The target is an adhesin from Gammaproteobacteria, or possibly one domain of it.

Target sequence: MITITPQAADQIRRSAEQSDAKGLALRIAARRLDDGSIDYGMGFDDQRRDDDTRITSDGVEVVISGASKDLLTGATLDYVELNPGEFHFIFINPNDPQHKPPLPA

The site centres on target strands carrying Y40 to F44, H88 and F89. Around them lie a helix bearing S15 and S19 and charged residues such as R27, R31 and R49. The binder is an 88-residue minibinder.

Starting sequence: SRRRRLLRRALRLLRRARESEGFLSEEEYEEVLEIAAELAREFGEEFADFYRRLRSLYERIRRGEGALAEFYFNFFLLYRRARRKERQ

Co-folded model of the target and the binder:
Amino acid sequence: MITITPQAADQIRRSAEQSDAKGLALRIAARRLDDGSIDYGMGFDDQRRDDDTRITSDGVEVVISGASKDLLTGATLDYVELNPGEFHFIFINPNDPQHKPPLPA
Amino acid sequence: SRRRRLLRRALRLLRRARESEGFLSEEEYEEVLEIAAELAREFGEEFADFYRRLRSLYERIRRGEGALAEFYFNFFLLYRRARRKERQ
């Protein structure tokens, strides 16, 4: 199952408060691309889907579609300073053979 | 109203992004940036930070740096905040 670090959870909660999205679950999606790497989606979502898995990590409610579940198992969502003063969400995922860290701006 | 039409355009793009798992065409990314810029003009400076953030993320996407999740996340937040302001 995916884990959300305390740093990422803090930013998710701040973002939700600032944009009137408190109480919404965080939807996380993953798809495998033609080159074998994994592409990710994330966003707040109030929709229910039949095959959703719902979990809680560090106080954040996460929903994951059935198609994404295997790809996200063992992944971590973190929020890190990639450049001075520049913070970004990253996915650390053992299922992704070609990890794509963001490049410096 | 113009604000409501902008919000409908934004919602349509968010729905397409969700259906495509966050992948948009280059033209669609540019339309998101146009909408963000117009929302900043309609709703004021607090949306300028969203526009700048989305613009920076788009440049990373163009370089293949895997910023799709973060772009979609911030576009959703922009839409929600703008929708709230329109209803007030």

Every structure and binding outcome here comes from computation, with no experiment behind it. Each candidate is compared with the parent sequence, the best design up to that point, and swaps always refer to the binder.

What does E19->A do in helix 1, where the glutamate has no steady contact with the target? The candidate ranks better and becomes the parent sequence. The alanine only grazes target R49, while elsewhere binder R81 gains a hydrogen bond to target S19 and binder R83 a salt bridge with target D20. The local contacts do not explain the gain.

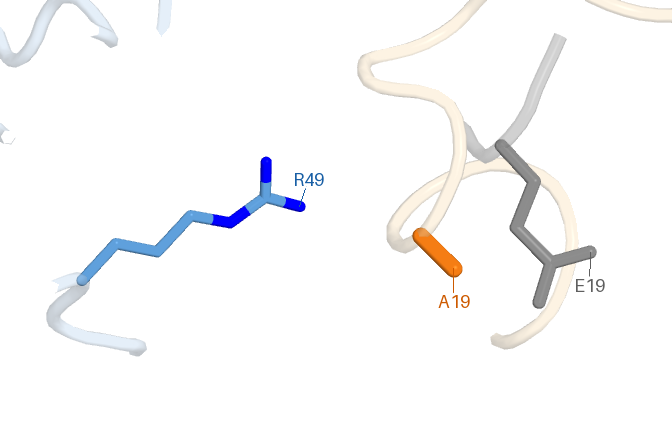
E19->A beside target R49, with the old side chain gray, the new one orange and target residues blue. Each close-up shows one of several predicted models, with close polar atoms joined by dashes; a bond that most other predictions lack is treated as absent in the text.

How does F76->Q fare in helix 4, where the ring rests against target L24 and F44? The predicted effect is positive, and the swap is kept. Glutamine lies against target G43 and F44 and hydrogen-bonds to the F44 backbone. Its amide probably helps by satisfying a backbone group that a phenyl ring cannot pair with.

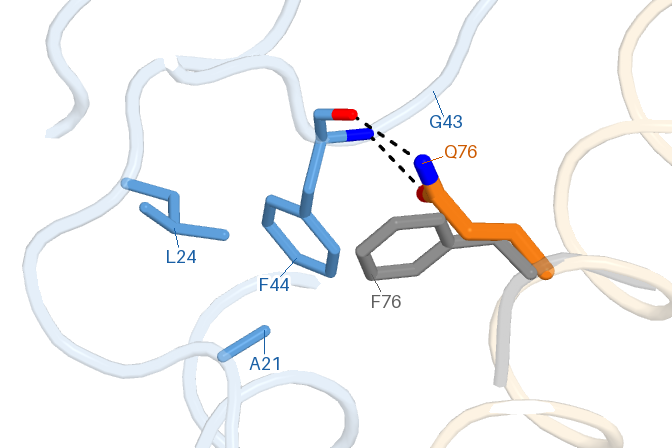
F76->Q with target A21, L24, G43 and F44.

Does L77->I matter, given that leucine contacts target S15, S19 and F44 and makes a backbone hydrogen bond to S19? The ranking is about level, so leucine stays. Isoleucine still meets both serines but loses the F44 contact and the hydrogen bond, which suggests some tolerance here.

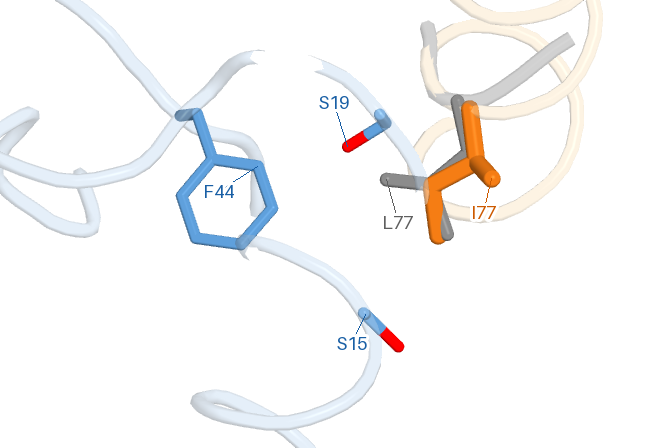
L77->I with target S15, S19 and F44.

What follows from pairing L57->S with Y72->L? Binder L57 in helix 3 brushes target H88, and binder Y72 in helix 4 covers target M42 and G43. This candidate ranks worse and is dropped. Serine makes no steady contact, leucine hardly reaches M42, and binder R18 and E21 each lose a salt bridge. Losing the broad ring is a plausible cause, but neither swap is tested alone.

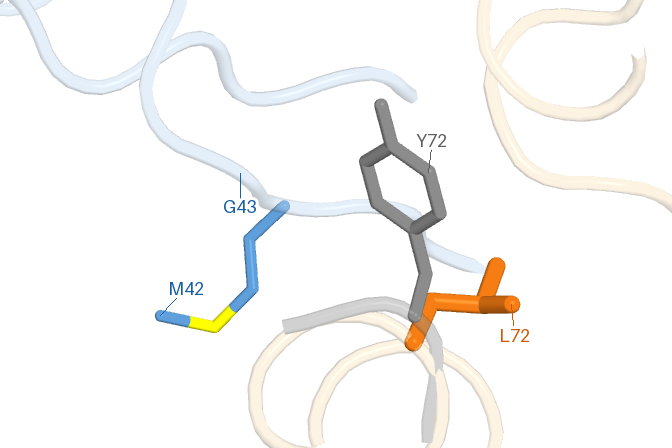
Y72->L with target M42 and G43.

What happens with E21->A? This loop glutamate forms salt bridges with target R27 and R49, hydrogen-bonds to S65 and touches A29. The predicted effect is negative. Alanine only skims target A29 and G41, and binder R18 and F23 lose contacts too. The carboxylate, which the parent sequence retains, seems to anchor the loop to the two arginines.

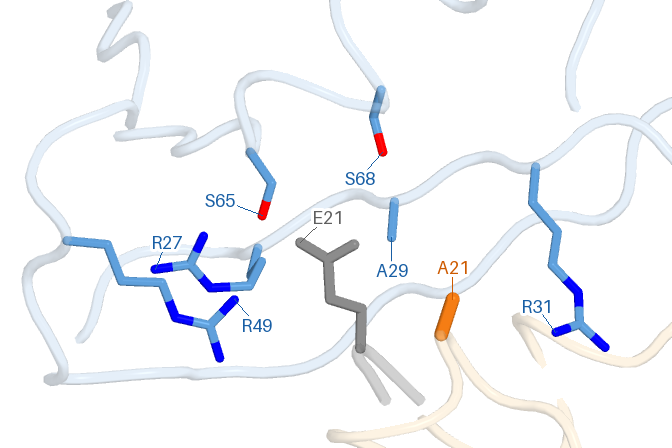
E21->A with target R27, A29, R31, R49, S65 and S68.

How do R53->V and Q76->F behave together? Binder R53 in helix 3 has no lasting target contact, while binder Q76 touches target G43 and F44 and bonds to the F44 backbone. The pair ranks far worse and is discarded. Valine also finds no steady partner, and phenylalanine returns to target L24 and F44 without the hydrogen bond. This agrees with the earlier preference for glutamine, though R53->V may contribute to the drop.

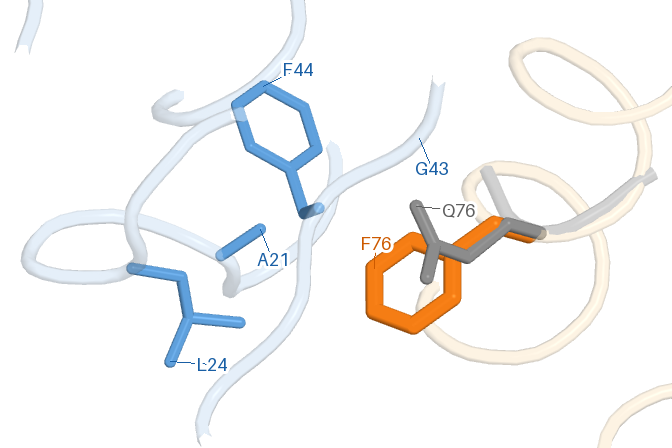
Q76->F with target A21, L24, G43 and F44.

What if E21->R reverses the charge that pairs with target R27 and R49? The candidate ranks worse, so glutamate remains. Arginine lies against target R31, placing two positive charges close together, and both salt bridges are gone. Lost attraction probably matters, with repulsion perhaps adding to it.

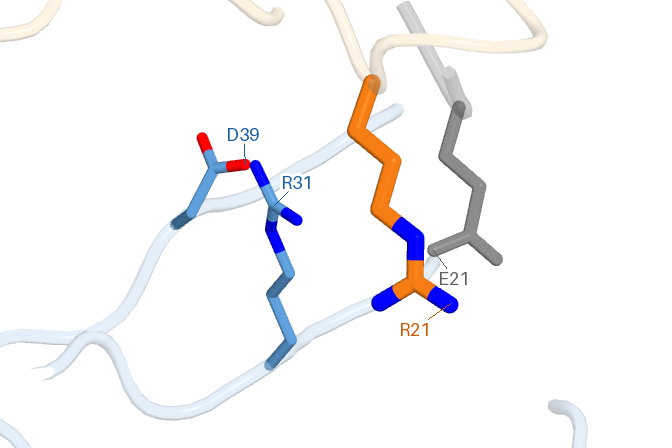
E21->R near target R31 and D39, with the old binder laid onto the new pose.

What comes of A69->G with R84->Q, both in helix 4? The alanine nestles against target Y40, G41, M42 and F91 and shares a backbone hydrogen bond with Y40, while the arginine bonds to the backbone of target Q18. The predicted effect is roughly neutral, and neither swap is kept. Glycine gives up the packing but preserves the Y40 bond, and glutamine lightly touches target Q18 and D20. Binder F73 gains a backbone bond with target M42, which may offset the losses.

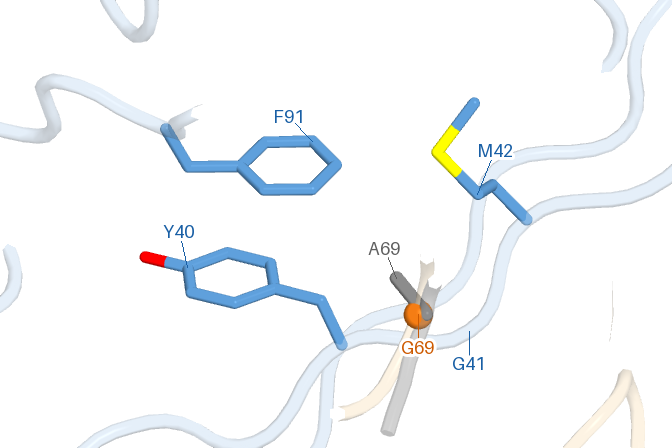
A69->G with target Y40, G41, M42 and F91.

And R84->L, which replaces the side chain bonded to the backbone of target Q18? It ranks about the same, leaving the parent sequence unchanged. Leucine settles against target D20, and binder R81 gains contact with target S19 as binder L77 loses its bond there. The arginine's hydrogen bond appears to count for little.

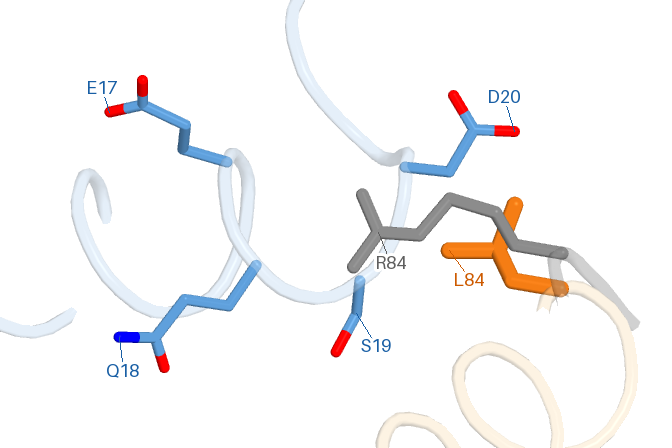
R84->L with target E17, Q18, S19 and D20.

How does F73->L turn out in helix 4, where the ring sits among target S15, L26, M42, F44 and F89? The predicted effect is negative, and phenylalanine stays. Leucine makes a backbone hydrogen bond with M42 but packs against only M42 and F44. It is probably too small to fill this largely hydrophobic pocket.

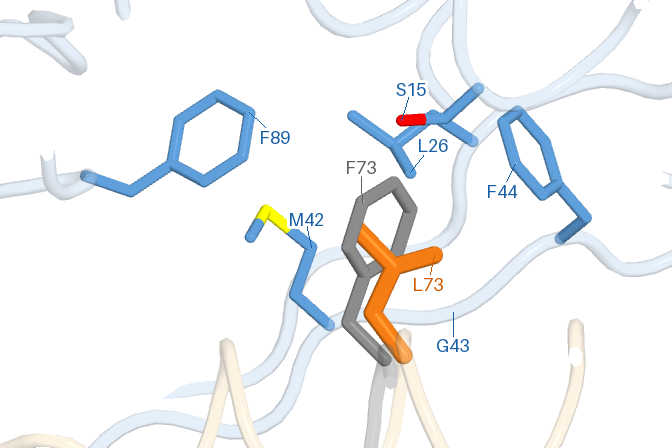
F73->L with target S15, L26, M42, G43, F44 and F89.

What about F73->S, putting serine in place of the ring in that same pocket? This candidate ranks far worse and is set aside. The prediction yields no reliable placement of the binder, so new contacts cannot be described. A small polar side chain presumably leaves the nonpolar surface uncovered.

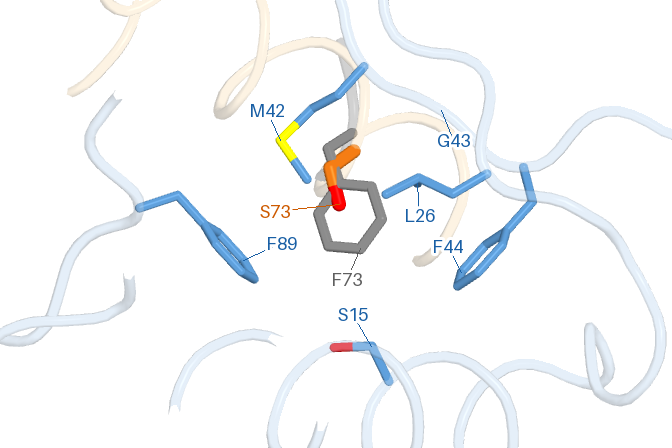
F73->S laid onto the parent sequence's pose, with target S15, L26, M42, G43, F44 and F89.

What does A69->R do where alanine meets target Y40, G41, M42 and F91? The predicted effect is strongly negative, and alanine is retained. The binder's position on the target becomes uncertain. Because the two backbones are close enough to hydrogen-bond here, and glycine is tolerated, the likely problem is a lack of room for arginine.

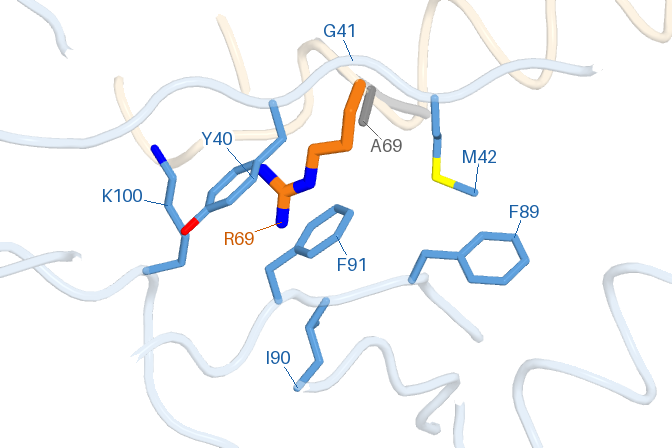
A69->R with target Y40, G41, M42, F89, I90, F91 and K100.

Where does R18->A with R80->L rank? Binder R18 in helix 1 forms salt bridges with target D45 and D46 and a backbone hydrogen bond to R49. Binder R80 in helix 4 touches target S19 and A21 and bonds to the backbones of S19 and D20. The candidate roughly ties with the parent sequence and is not adopted. Alanine keeps the R49 bond, leucine keeps only the S19 contact, and binder E21 and F73 add packing. The two arginine side chains may be dispensable, or the swaps may cancel out.

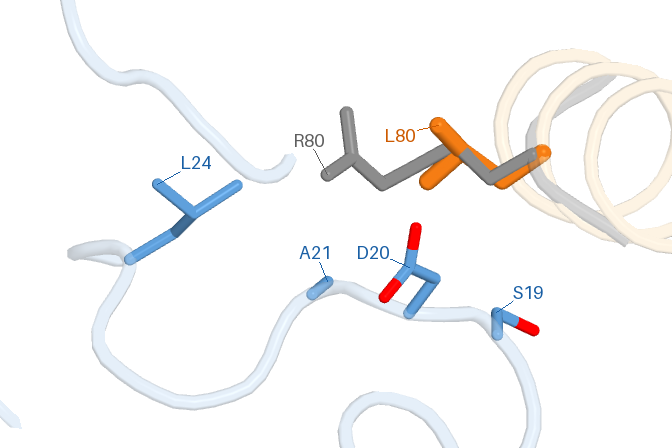
R80->L with target S19, D20, A21 and L24.

Does R84->G change anything by removing the side chain that reaches the backbone of target Q18? The ranking hardly moves, and the parent sequence stands. Glycine has no steady target contact. Taken with the glutamine and leucine variants, this suggests that position 84 contributes little.

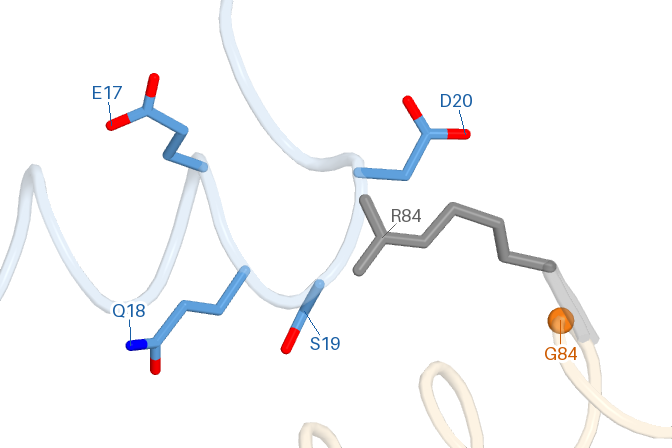
R84->G with target E17, Q18, S19 and D20.

How does E21->Q fare, with an amide replacing the carboxylate that engages target R27, R49 and S65? It ranks worse and is not kept. Glutamine merely brushes target R31, and binder R18 and F23 again lose contacts, although R18 gains a hydrogen bond to target Q47. Since glutamine is nearly the size of glutamate, the negative charge is probably what matters.

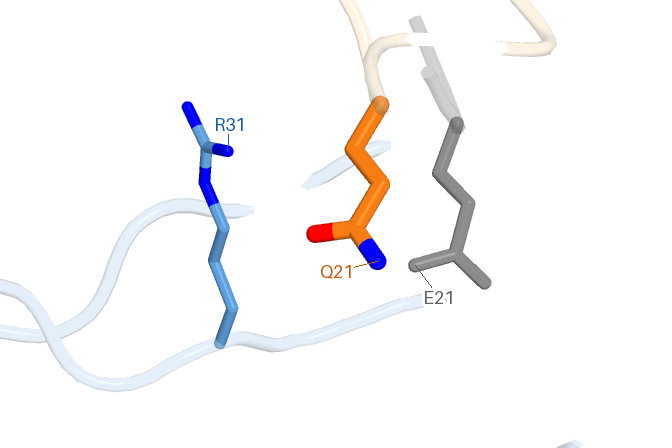
E21->Q near target R31, with the old binder laid onto the new pose.

What results from R18->A with L68->V? The arginine pairs with target D45 and D46, and the leucine in helix 4 leans on target D39. The predicted effect is positive, and both swaps are carried forward. Alanine loses the salt bridges but holds the backbone bond to target R49, and valine still contacts D39. These contacts do not explain the gain, and neither swap can be credited alone.

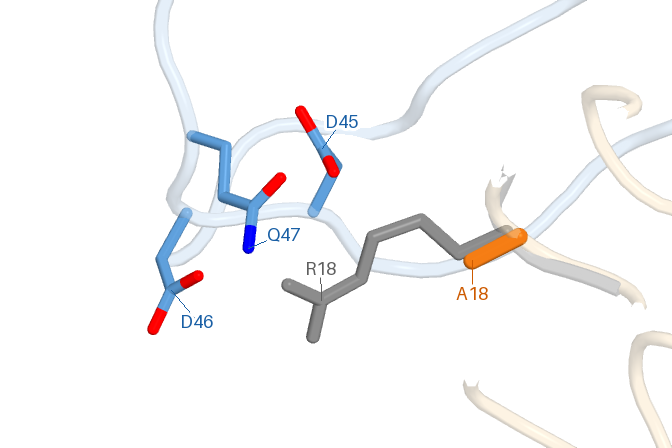
R18->A with target D45, D46 and Q47.

This last candidate is the best overall, combining R18->A, E19->A, L68->V and F76->Q. It ranks far better than the starting design, and its interface is predicted with confidence.

Final sequence: SRRRRLLRRALRLLRRAAASEGFLSEEEYEEVLEIAAELAREFGEEFADFYRRLRSLYERIRRGEGAVAEFYFNFQLLYRRARRKERQ

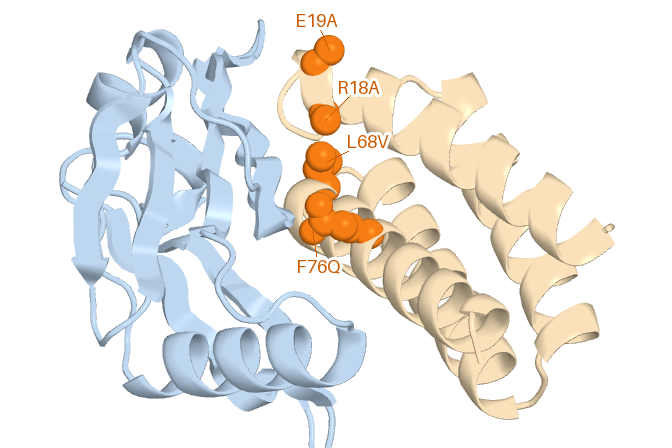
The final complex, with the target pale blue, the binder pale orange and side chains that differ from the start as orange spheres.

The predictions favor a binder that lays helix 4 along target Y40 to F44. They prefer a large aromatic side chain at binder position 73, where leucine falls short of phenylalanine and serine falls far short. Position 69 calls for a small residue that lets the backbone approach target Y40, and position 76 for a glutamine that can bond to the backbone of target F44. Away from the helix, binder position 21 is best left as glutamate, facing target R27 and R49.

Binder Y72 looks worth keeping, although the evidence comes from a paired swap. Binder F23, R60 and E70 also make interface contacts but are untested. Position 77 accepts leucine or isoleucine, position 84 tolerates varied side chains, and the salt bridges from position 18 are not required. For predicted binding, the changes to avoid are bulk at binder position 69, a smaller side chain at 73, a return to phenylalanine at 76 and loss of the negative charge at 21.